# Varying a nanobody against the molybdopterin synthase sulfur carrier subunit

The nanobody in this study covered a largely hydrophobic patch of strands on the molybdopterin synthase sulfur carrier subunit, together with the start of a helix, neighboring loops and the C-terminal tail. All structures and binding changes described here came from computation, and none was observed in an experiment.

Target sequence: MIKVLFFAQTRELVGVDSVDVEANFDTVESLRAHLAEQEGKWSLALEAGKLLAAVNQSIVPLETTLQDGDEVAFFPPVTGG

Starting nanobody: EVQLQASGGGFVQPGGSLRLSCAASGSILSFDLVGWFRQAPGKEREFVSAIDVRGDPISYYADSVKGRFTISRDNSKNTVYLQMNSLRAEDTATYYCAPIESYDDEDDDDYWGQGTQVTVSS

A model of the two together, with the target as the first chain:
């Protein structure tokens, strides 16, 4: 299982603090894309060009490989610059 | 509205340490995540670290600083800290603290404030 955490406006848009998913995803990007397919505001909350992701408390590129037991966090883009 | 102010920058030699402070003008519990960012001249602003200020103090780090920087909070003082150890020349930048929100405005100096300058040089 992979635990996915959401913070700030990302959490507000998806309406939950966390979800548990099966470890069926090769990368953070594949997980993001899967979750973004859900109805409602999921695609907006998880838009790839505007999102930061962390794996086990380290900010990582979306191409990062996932393993069973990983904790993934998504939060809004803050690279205002 | 609660505002965040970064301070504590300075000049330090490579391998040195500094501690930055991010003080809130009111209750820091009005935020969810508070983050540190930095911008060197001619470069884009980049993420450094963040901490959950409301719930359990879960911390996040850019890979380039993990193991060297430690983010912490003192909610009784409405302040977030960034302890920077083993500083390198590439850590030279203006450091900013800000709430992590969905708002993305590259030219909004009011959002980022003035920041605090960290210079690592021999």
């Amino acid at each position: 299982m992979i635990k996915v955490l959401f913070f700030a406006q990302t959490r507000e848009l998806v309406g939950v603090d966390s979800v548990d998913v099966e470890a069926n995803f090769d990368t953070v990007e594949s997980l993001r894309a899967h979750l973004a397919e859900q109805e409602g505001k999921w695609s907006l909350a998880l838009e790839a060009g505007k999102l930061l992701a962390a794996v086990n408390q380290s900010i990582v590129p979306l191409e990062t490989t996932l393993q069973d037991g990983d904790e993934v966090a998504f939060f809004p883009p803050v690279t205002g610059g | 509205e609660v505002q965040l102010q970064a301070s504590g920058g300075g000049f330090v030699q490579p391998g040195g340490s500094l501690r930055l402070s991010c003080a809130a003008s009111g209750s820091i519990l009005s935020f969810d995540l508070v983050g540190w960012f930095r911008q060197a001249p001619g470069k884009e602003r980049e993420f450094v670290s963040a901490i959950d200020v409301r719930g359990d103090p879960i911390s996040y780090y850019a890979d380039s600083v993990k193991g060297r920087f430690t983010i912490s909070r003192d909610n009784s003082k409405n302040t977030v800290y960034l302890q920077m150890n083993s500083l390198r020349a590439e850590d030279t930048a203006t450091y900013y603290c800000a709430p992590i929100e969905s708002y993305d405005d590259e030219d909004d100096d009011d959002y980022w404030g003035q920041g605090t300058q960290v210079t690592v040089s021999s």

Residues are numbered sequentially along each chain, without an antibody numbering scheme. In the starting model, the binder's Leu33 and Tyr60 lay against target Phe7 and Phe75, and its Phe47 met Leu52 and Ile59. Binder Phe37 and Ile100 touched Val78 in the tail, while Asp32 formed a salt bridge with target Arg11.

A script chose the changes. Each variant was built from, and compared with, the best design so far, called the working design.

## I100D/Y103H

In the binder's CDR3, Ile100 rested against target Pro76 and Val78, while Tyr103 only grazed Pro77. Replacing them with aspartate and histidine was computed to be strongly unfavorable. The variant could not be placed reliably on the target. A charge against nonpolar residues is a plausible cause, but neither change was tested alone.

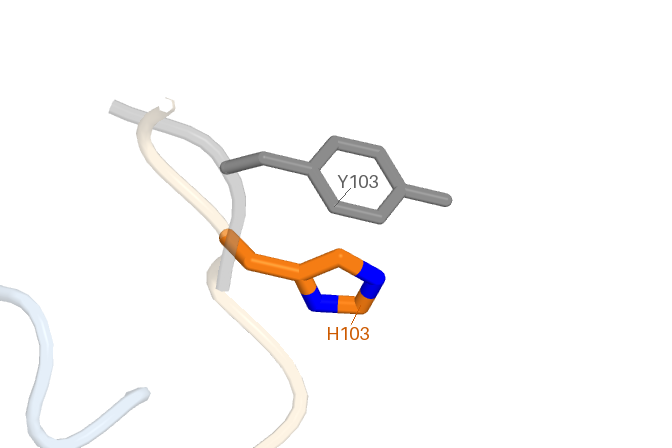
Close-up of Y103H, with the old side chain gray and the new one orange; target residues, blue in these close-ups, are too distant to be drawn here. Each close-up shows one of several predicted models, with close polar atoms joined by dashes; some don't hold up in repeat predictions, and the text doesn't count them.

## D104E

Binder Asp104, in CDR3, lightly touched target Lys50 and Thr79. Lengthening it to glutamate was computed to be about neutral, and the change was not kept. Glu104 only brushed Thr79, and binder Phe47 lost its contact with Leu52. The longer acid apparently found no useful partner.

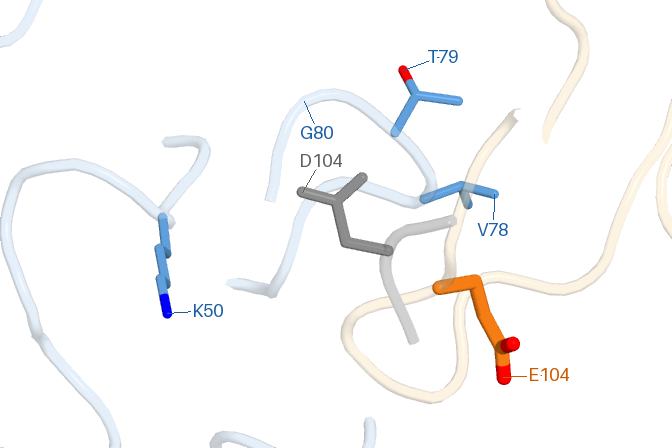
D104E with target Lys50, Val78, Thr79 and Gly80.

## D32N/D52W

Binder Asp32, in CDR1, paired with target Arg11 and hydrogen-bonded to the Ala8 backbone, while Asp52 in CDR2 lay against Phe7. With asparagine and tryptophan in their places, the variant was a much poorer predicted binder. Its pose was uncertain. The lost charge, the added bulk or both could have been responsible.

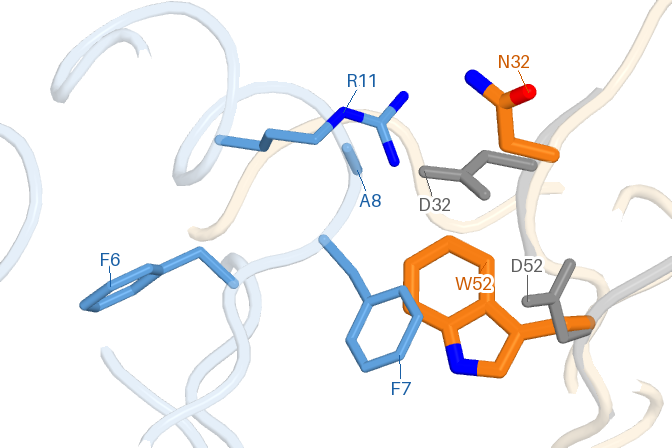
D32N/D52W laid onto the earlier design's pose, with target Phe6, Phe7, Ala8 and Arg11.

## D52W

Tryptophan next replaced binder Asp52, beside target Phe7, as a single change. The calculation strongly disfavored it and gave no dependable pose. Aromatic rings often pair well, but there was probably no room for one here. This change could account for the previous result by itself, leaving the effect of D32N unknown.

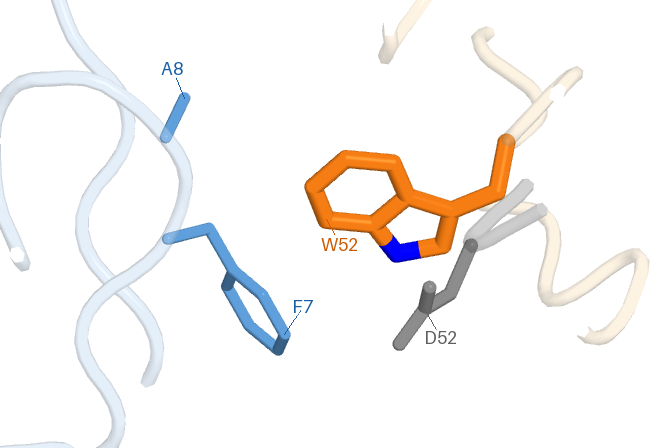
D52W beside target Phe7 and Ala8.

## S59D

Ser59 in the binder's CDR2 made glancing contact with target Gln57. Aspartate there left predicted binding essentially unchanged and was not adopted. Asp59 hydrogen-bonded to Gln57 through both backbone and side chain, and binder Glu106 came against Thr79. The new bonds may merely have replaced bonds to water.

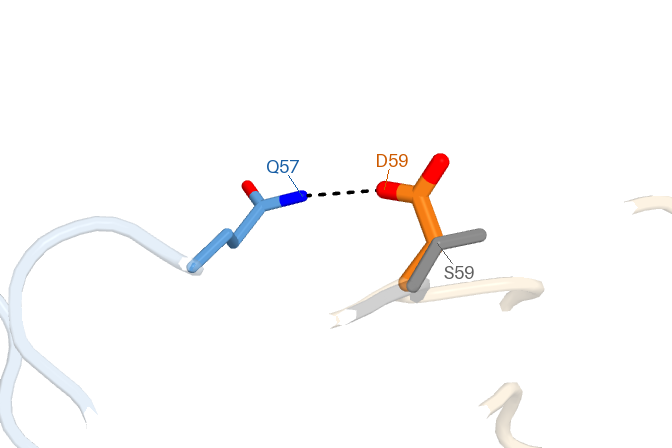
S59D beside target Gln57.

## L33Y

Binder Leu33, in CDR1, sat against the rings of target Phe7 and Phe75. Tyrosine at this position was computed to be highly unfavorable. No trustworthy complex emerged, suggesting that its larger, rigid side chain could not fit where leucine had.

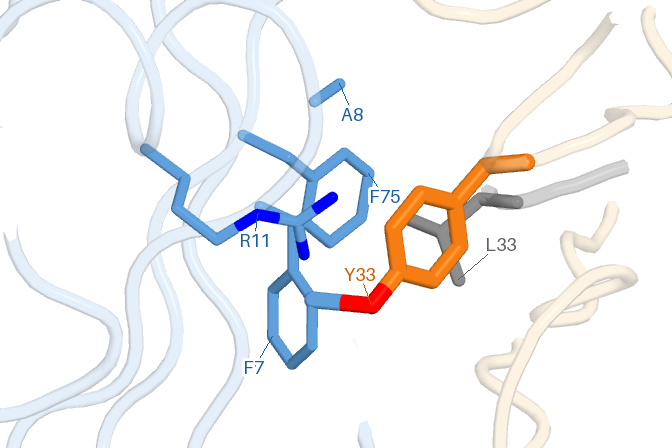
L33Y with target Phe7, Ala8, Arg11 and Phe75.

## L33R/I100H

This variant put arginine at binder Leu33, which touched target Phe7 and Phe75, and histidine at Ile100, which touched Pro76 and Val78. It was a far poorer predicted binder, with no well-defined position on the target. Both changes brought polar groups to hydrophobic contacts, so either could have contributed.

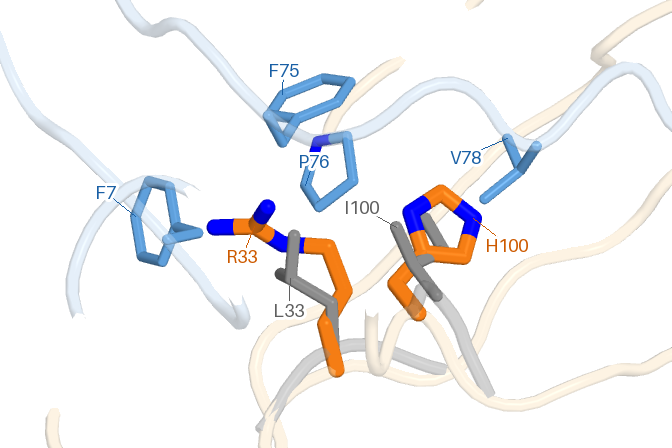
L33R/I100H laid onto the earlier design's pose, with target Phe7, Phe75, Pro76 and Val78.

## L33I/D52E

Binder Leu33 and Asp52 both contacted target Phe7, and Leu33 also reached Phe75. Exchanging them for their close relatives isoleucine and glutamate was heavily disfavored by the calculation. The model could not settle on a pose. Polarity and charge were preserved, which pointed to shape or size as the difficulty.

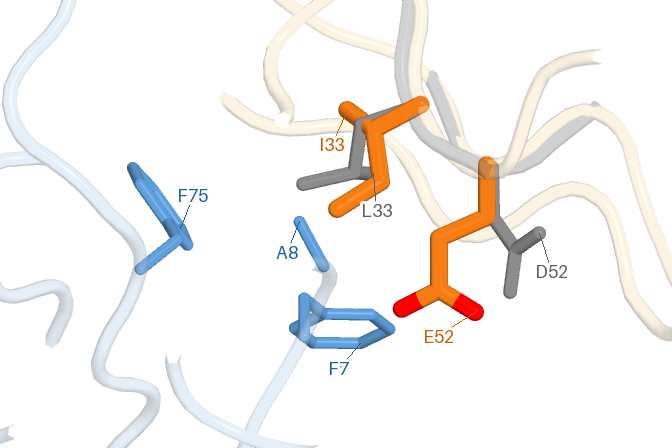
L33I/D52E laid onto the earlier design's pose, with target Phe7, Ala8 and Phe75.

## L33R

Here arginine alone replaced binder Leu33 against target Phe7 and Phe75. The change was computed to be very unfavorable, and the pose was again unreliable. A long, charged side chain probably suited this nonpolar site badly, especially with target Arg11 nearby. The earlier pair therefore revealed little about I100H.

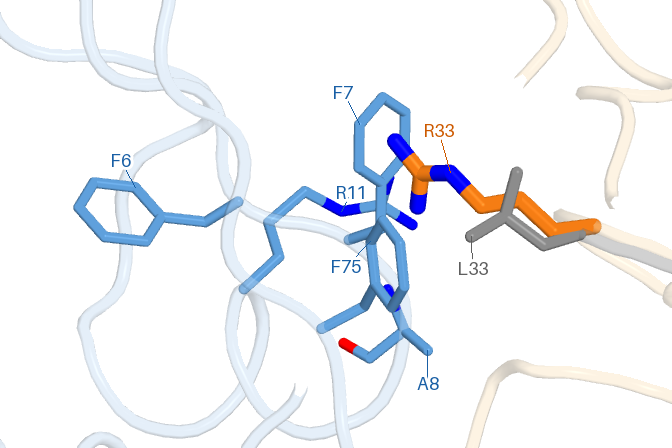
L33R laid onto the earlier design's pose, with target Phe6, Phe7, Ala8, Arg11 and Phe75.

## L33I

Swapping binder Leu33 for isoleucine kept the size and hydrophobicity of the group facing target Phe7 and Phe75. The result was a poorer predicted binder, though less severely so than with tyrosine or arginine, and its placement was uncertain. Isoleucine branches closer to the backbone and may have fitted the rings less well. The larger drop with L33I/D52E suggested that glutamate had added a penalty of its own.

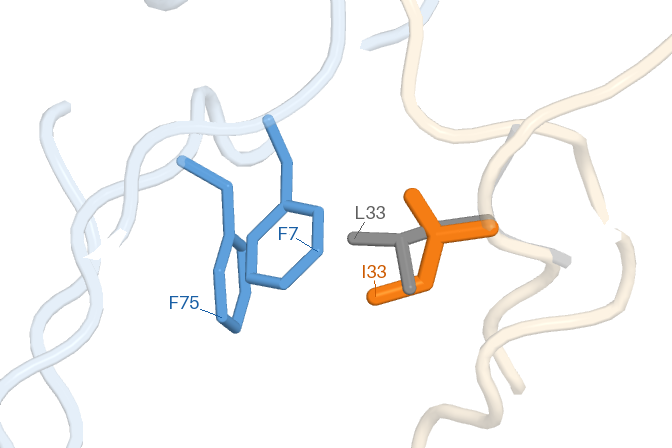
L33I against target Phe7 and Phe75.

## D32G/L33V

Glycine replaced binder Asp32, the partner of target Ala8 and Arg11, and valine replaced Leu33 against Phe7 and Phe75. The calculation disfavored the pair by a wide margin and produced no credible pose. Removing the salt bridge and shortening the hydrophobic side chain could each have mattered.

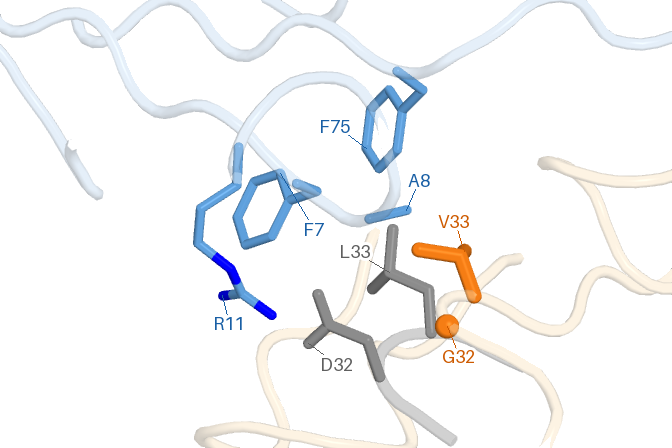
D32G/L33V with target Phe7, Ala8, Arg11 and Phe75.

## S102T

Binder Ser102, in CDR3, lay against target Gln9 and hydrogen-bonded to it. Threonine was neither favored nor disfavored by the calculation, so serine stayed. Thr102 only skimmed Gln9, Pro76 and Pro77, implying that the hydrogen bond contributed little.

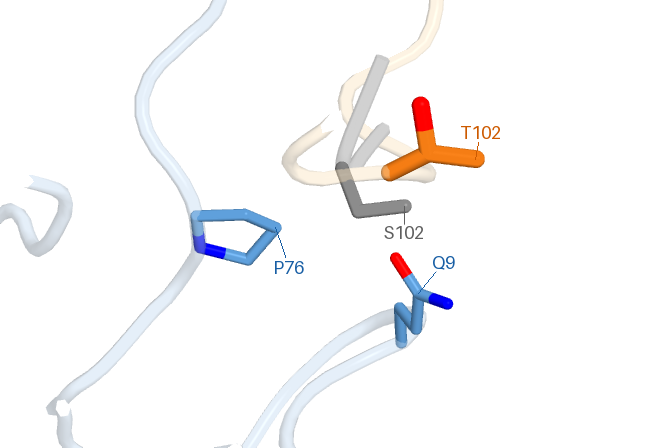
S102T with target Gln9 and Pro76.

## E106L

Glu106 in the binder's CDR3 had no consistent contact with the target. With leucine there, the variant was a comparable predicted binder and was set aside. Leu106 lay along target Val78 and Thr79 and made a backbone hydrogen bond with Gly80, while binder Phe47 lost touch with Leu52. Gain and loss may have canceled.

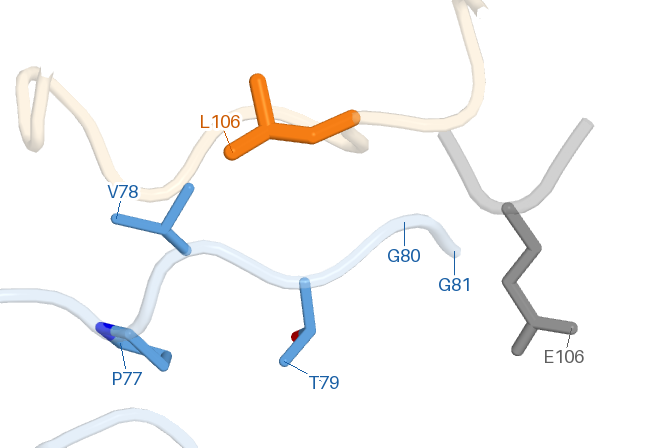
E106L, with the old binder laid onto the new pose, beside target Pro77 through Gly81.

## D52A

Binder Asp52, whose acidic side chain lay against target Phe7, was trimmed to alanine. This change was computed to be favorable, and the variant became the working design. Ala52 hardly reached Phe7, while binder Tyr103 gained contacts with target Thr10 and Lys50. Alanine probably avoided the cost of drawing a charge out of water beside the ring, without the crowding expected from tryptophan.

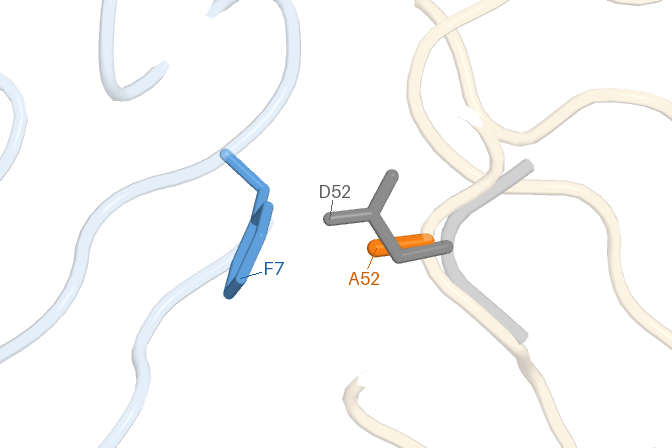
D52A beside target Phe7.

## E101I

Glu101 in the binder's CDR3 made a backbone-to-backbone hydrogen bond with target Gln9. Isoleucine in its place gave a better predicted binder and was carried forward with D52A. The backbone bond remained, and binder Phe47 and Ile100 both gained contact with target Phe75. Since the new side chain made no evident contact itself, it may have acted by helping the loop settle.

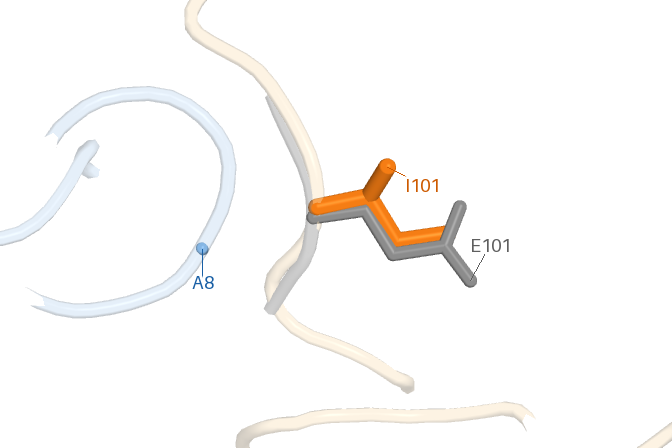
E101I near target Ala8.

## E106T

In the working design, binder Glu106 now brushed target Thr79. A change to threonine was computed to make little difference and was not retained. Thr106 made only faint contact with Thr79, Gly80 and Gly81, apparently too little to matter.

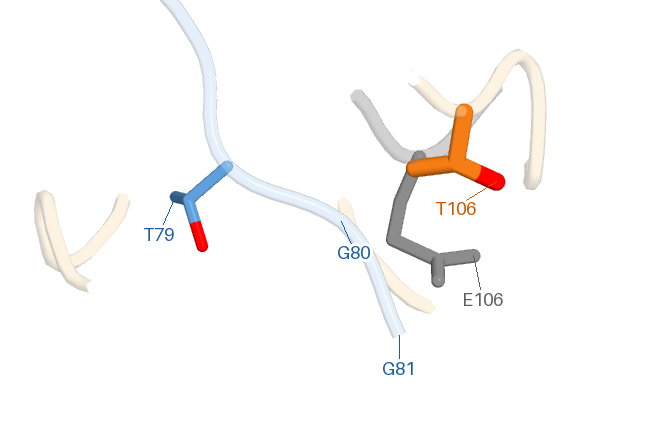
E106T with target Thr79, Gly80 and Gly81.

## S102A/E106T

Alanine replaced binder Ser102, which rested on target Gln9, while threonine again replaced Glu106 near Thr79. The calculation favored this pair, and both changes entered the working design.

Ala102 still touched Gln9. Binder Tyr103 gave up its contacts with Gln9 and its hydrogen bond to Thr10, and came against Pro77. The backbone of Asp104 now bonded to those of target Pro77 and Thr79, and the Thr106 backbone also bonded to Thr79. CDR3 thus seemed to have shifted toward the tail. Because E106T alone was neutral, S102A appeared to make the difference, though it may have needed the threonine.

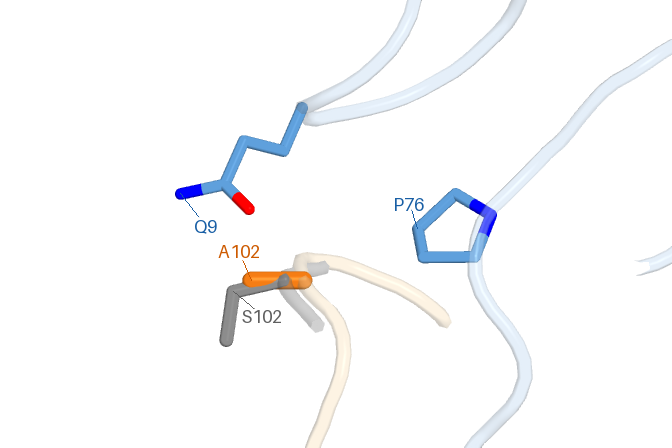
S102A with target Gln9 and Pro76.

## D104L

Binder Asp104 now held target Pro77 and Thr79 through its backbone. Changing it to leucine produced a better predicted binder, which became the working design. Leu104 preserved the backbone-to-backbone bonds and added side-chain contact with target Val78. That hydrophobic contact, which the earlier glutamate had not provided, was the likely source of the gain.

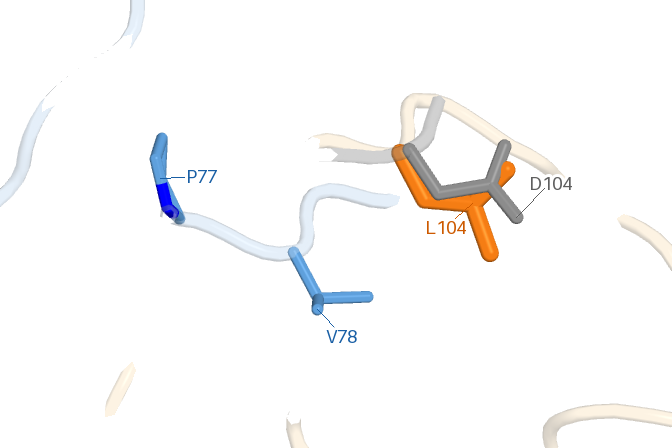
D104L with target Pro77 and Val78.

## The resulting design

The best design overall carried D52A/E101I/S102A/D104L/E106T. It was a far better predicted binder than the starting nanobody, and its interface was modeled with confidence.

Final nanobody: EVQLQASGGGFVQPGGSLRLSCAASGSILSFDLVGWFRQAPGKEREFVSAIAVRGDPISYYADSVKGRFTISRDNSKNTVYLQMNSLRAEDTATYYCAPIIAYLDTDDDDYWGQGTQVTVSS

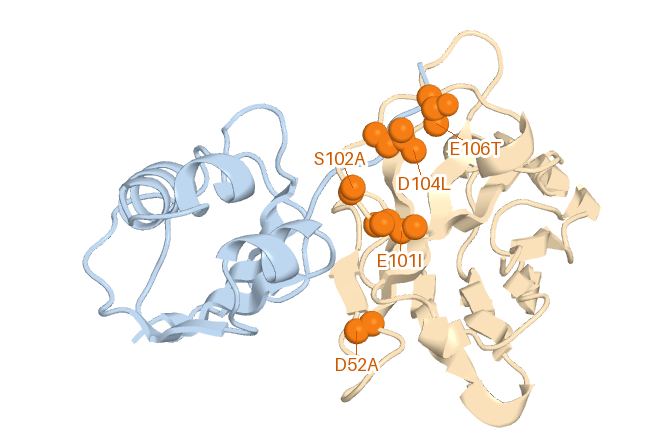
The whole final complex, with the target pale blue, the binder pale orange and the side chains that differ from the start shown as orange spheres.

## What this target wants from a binder

The predictions favor a closely fitted hydrophobic cover for target Phe7 and Phe75. At binder position 33 they favor leucine over tyrosine, arginine and even isoleucine. At position 52 they favor small, uncharged alanine, and argue against bulk or an acid. Framework Phe47 and Tyr60 complete the cover, and the Tyr61 backbone bonds to target Gln57 and Ile59, although these binder positions were never varied.

Along the target's tail, the calculation favors backbone hydrogen bonds from binder positions 104 and 106, with nonpolar side chains around Val78. Leu104 joins Phe37, Ile100, Tyr111 and Trp112 there. Near target Gln9, it favors isoleucine at binder position 101 and alanine at 102, the latter tested only with Thr106.

Keeping binder Asp32 for target Arg11, and Ile100 for Phe75, Pro76 and Val78, is consistent with the predictions, but neither was changed alone. Extra contacts at positions 59 and 106 brought no computed benefit by themselves. Above all, the predictions favor keeping charge and excess bulk off the aromatic patch while CDR3 lies along the tail.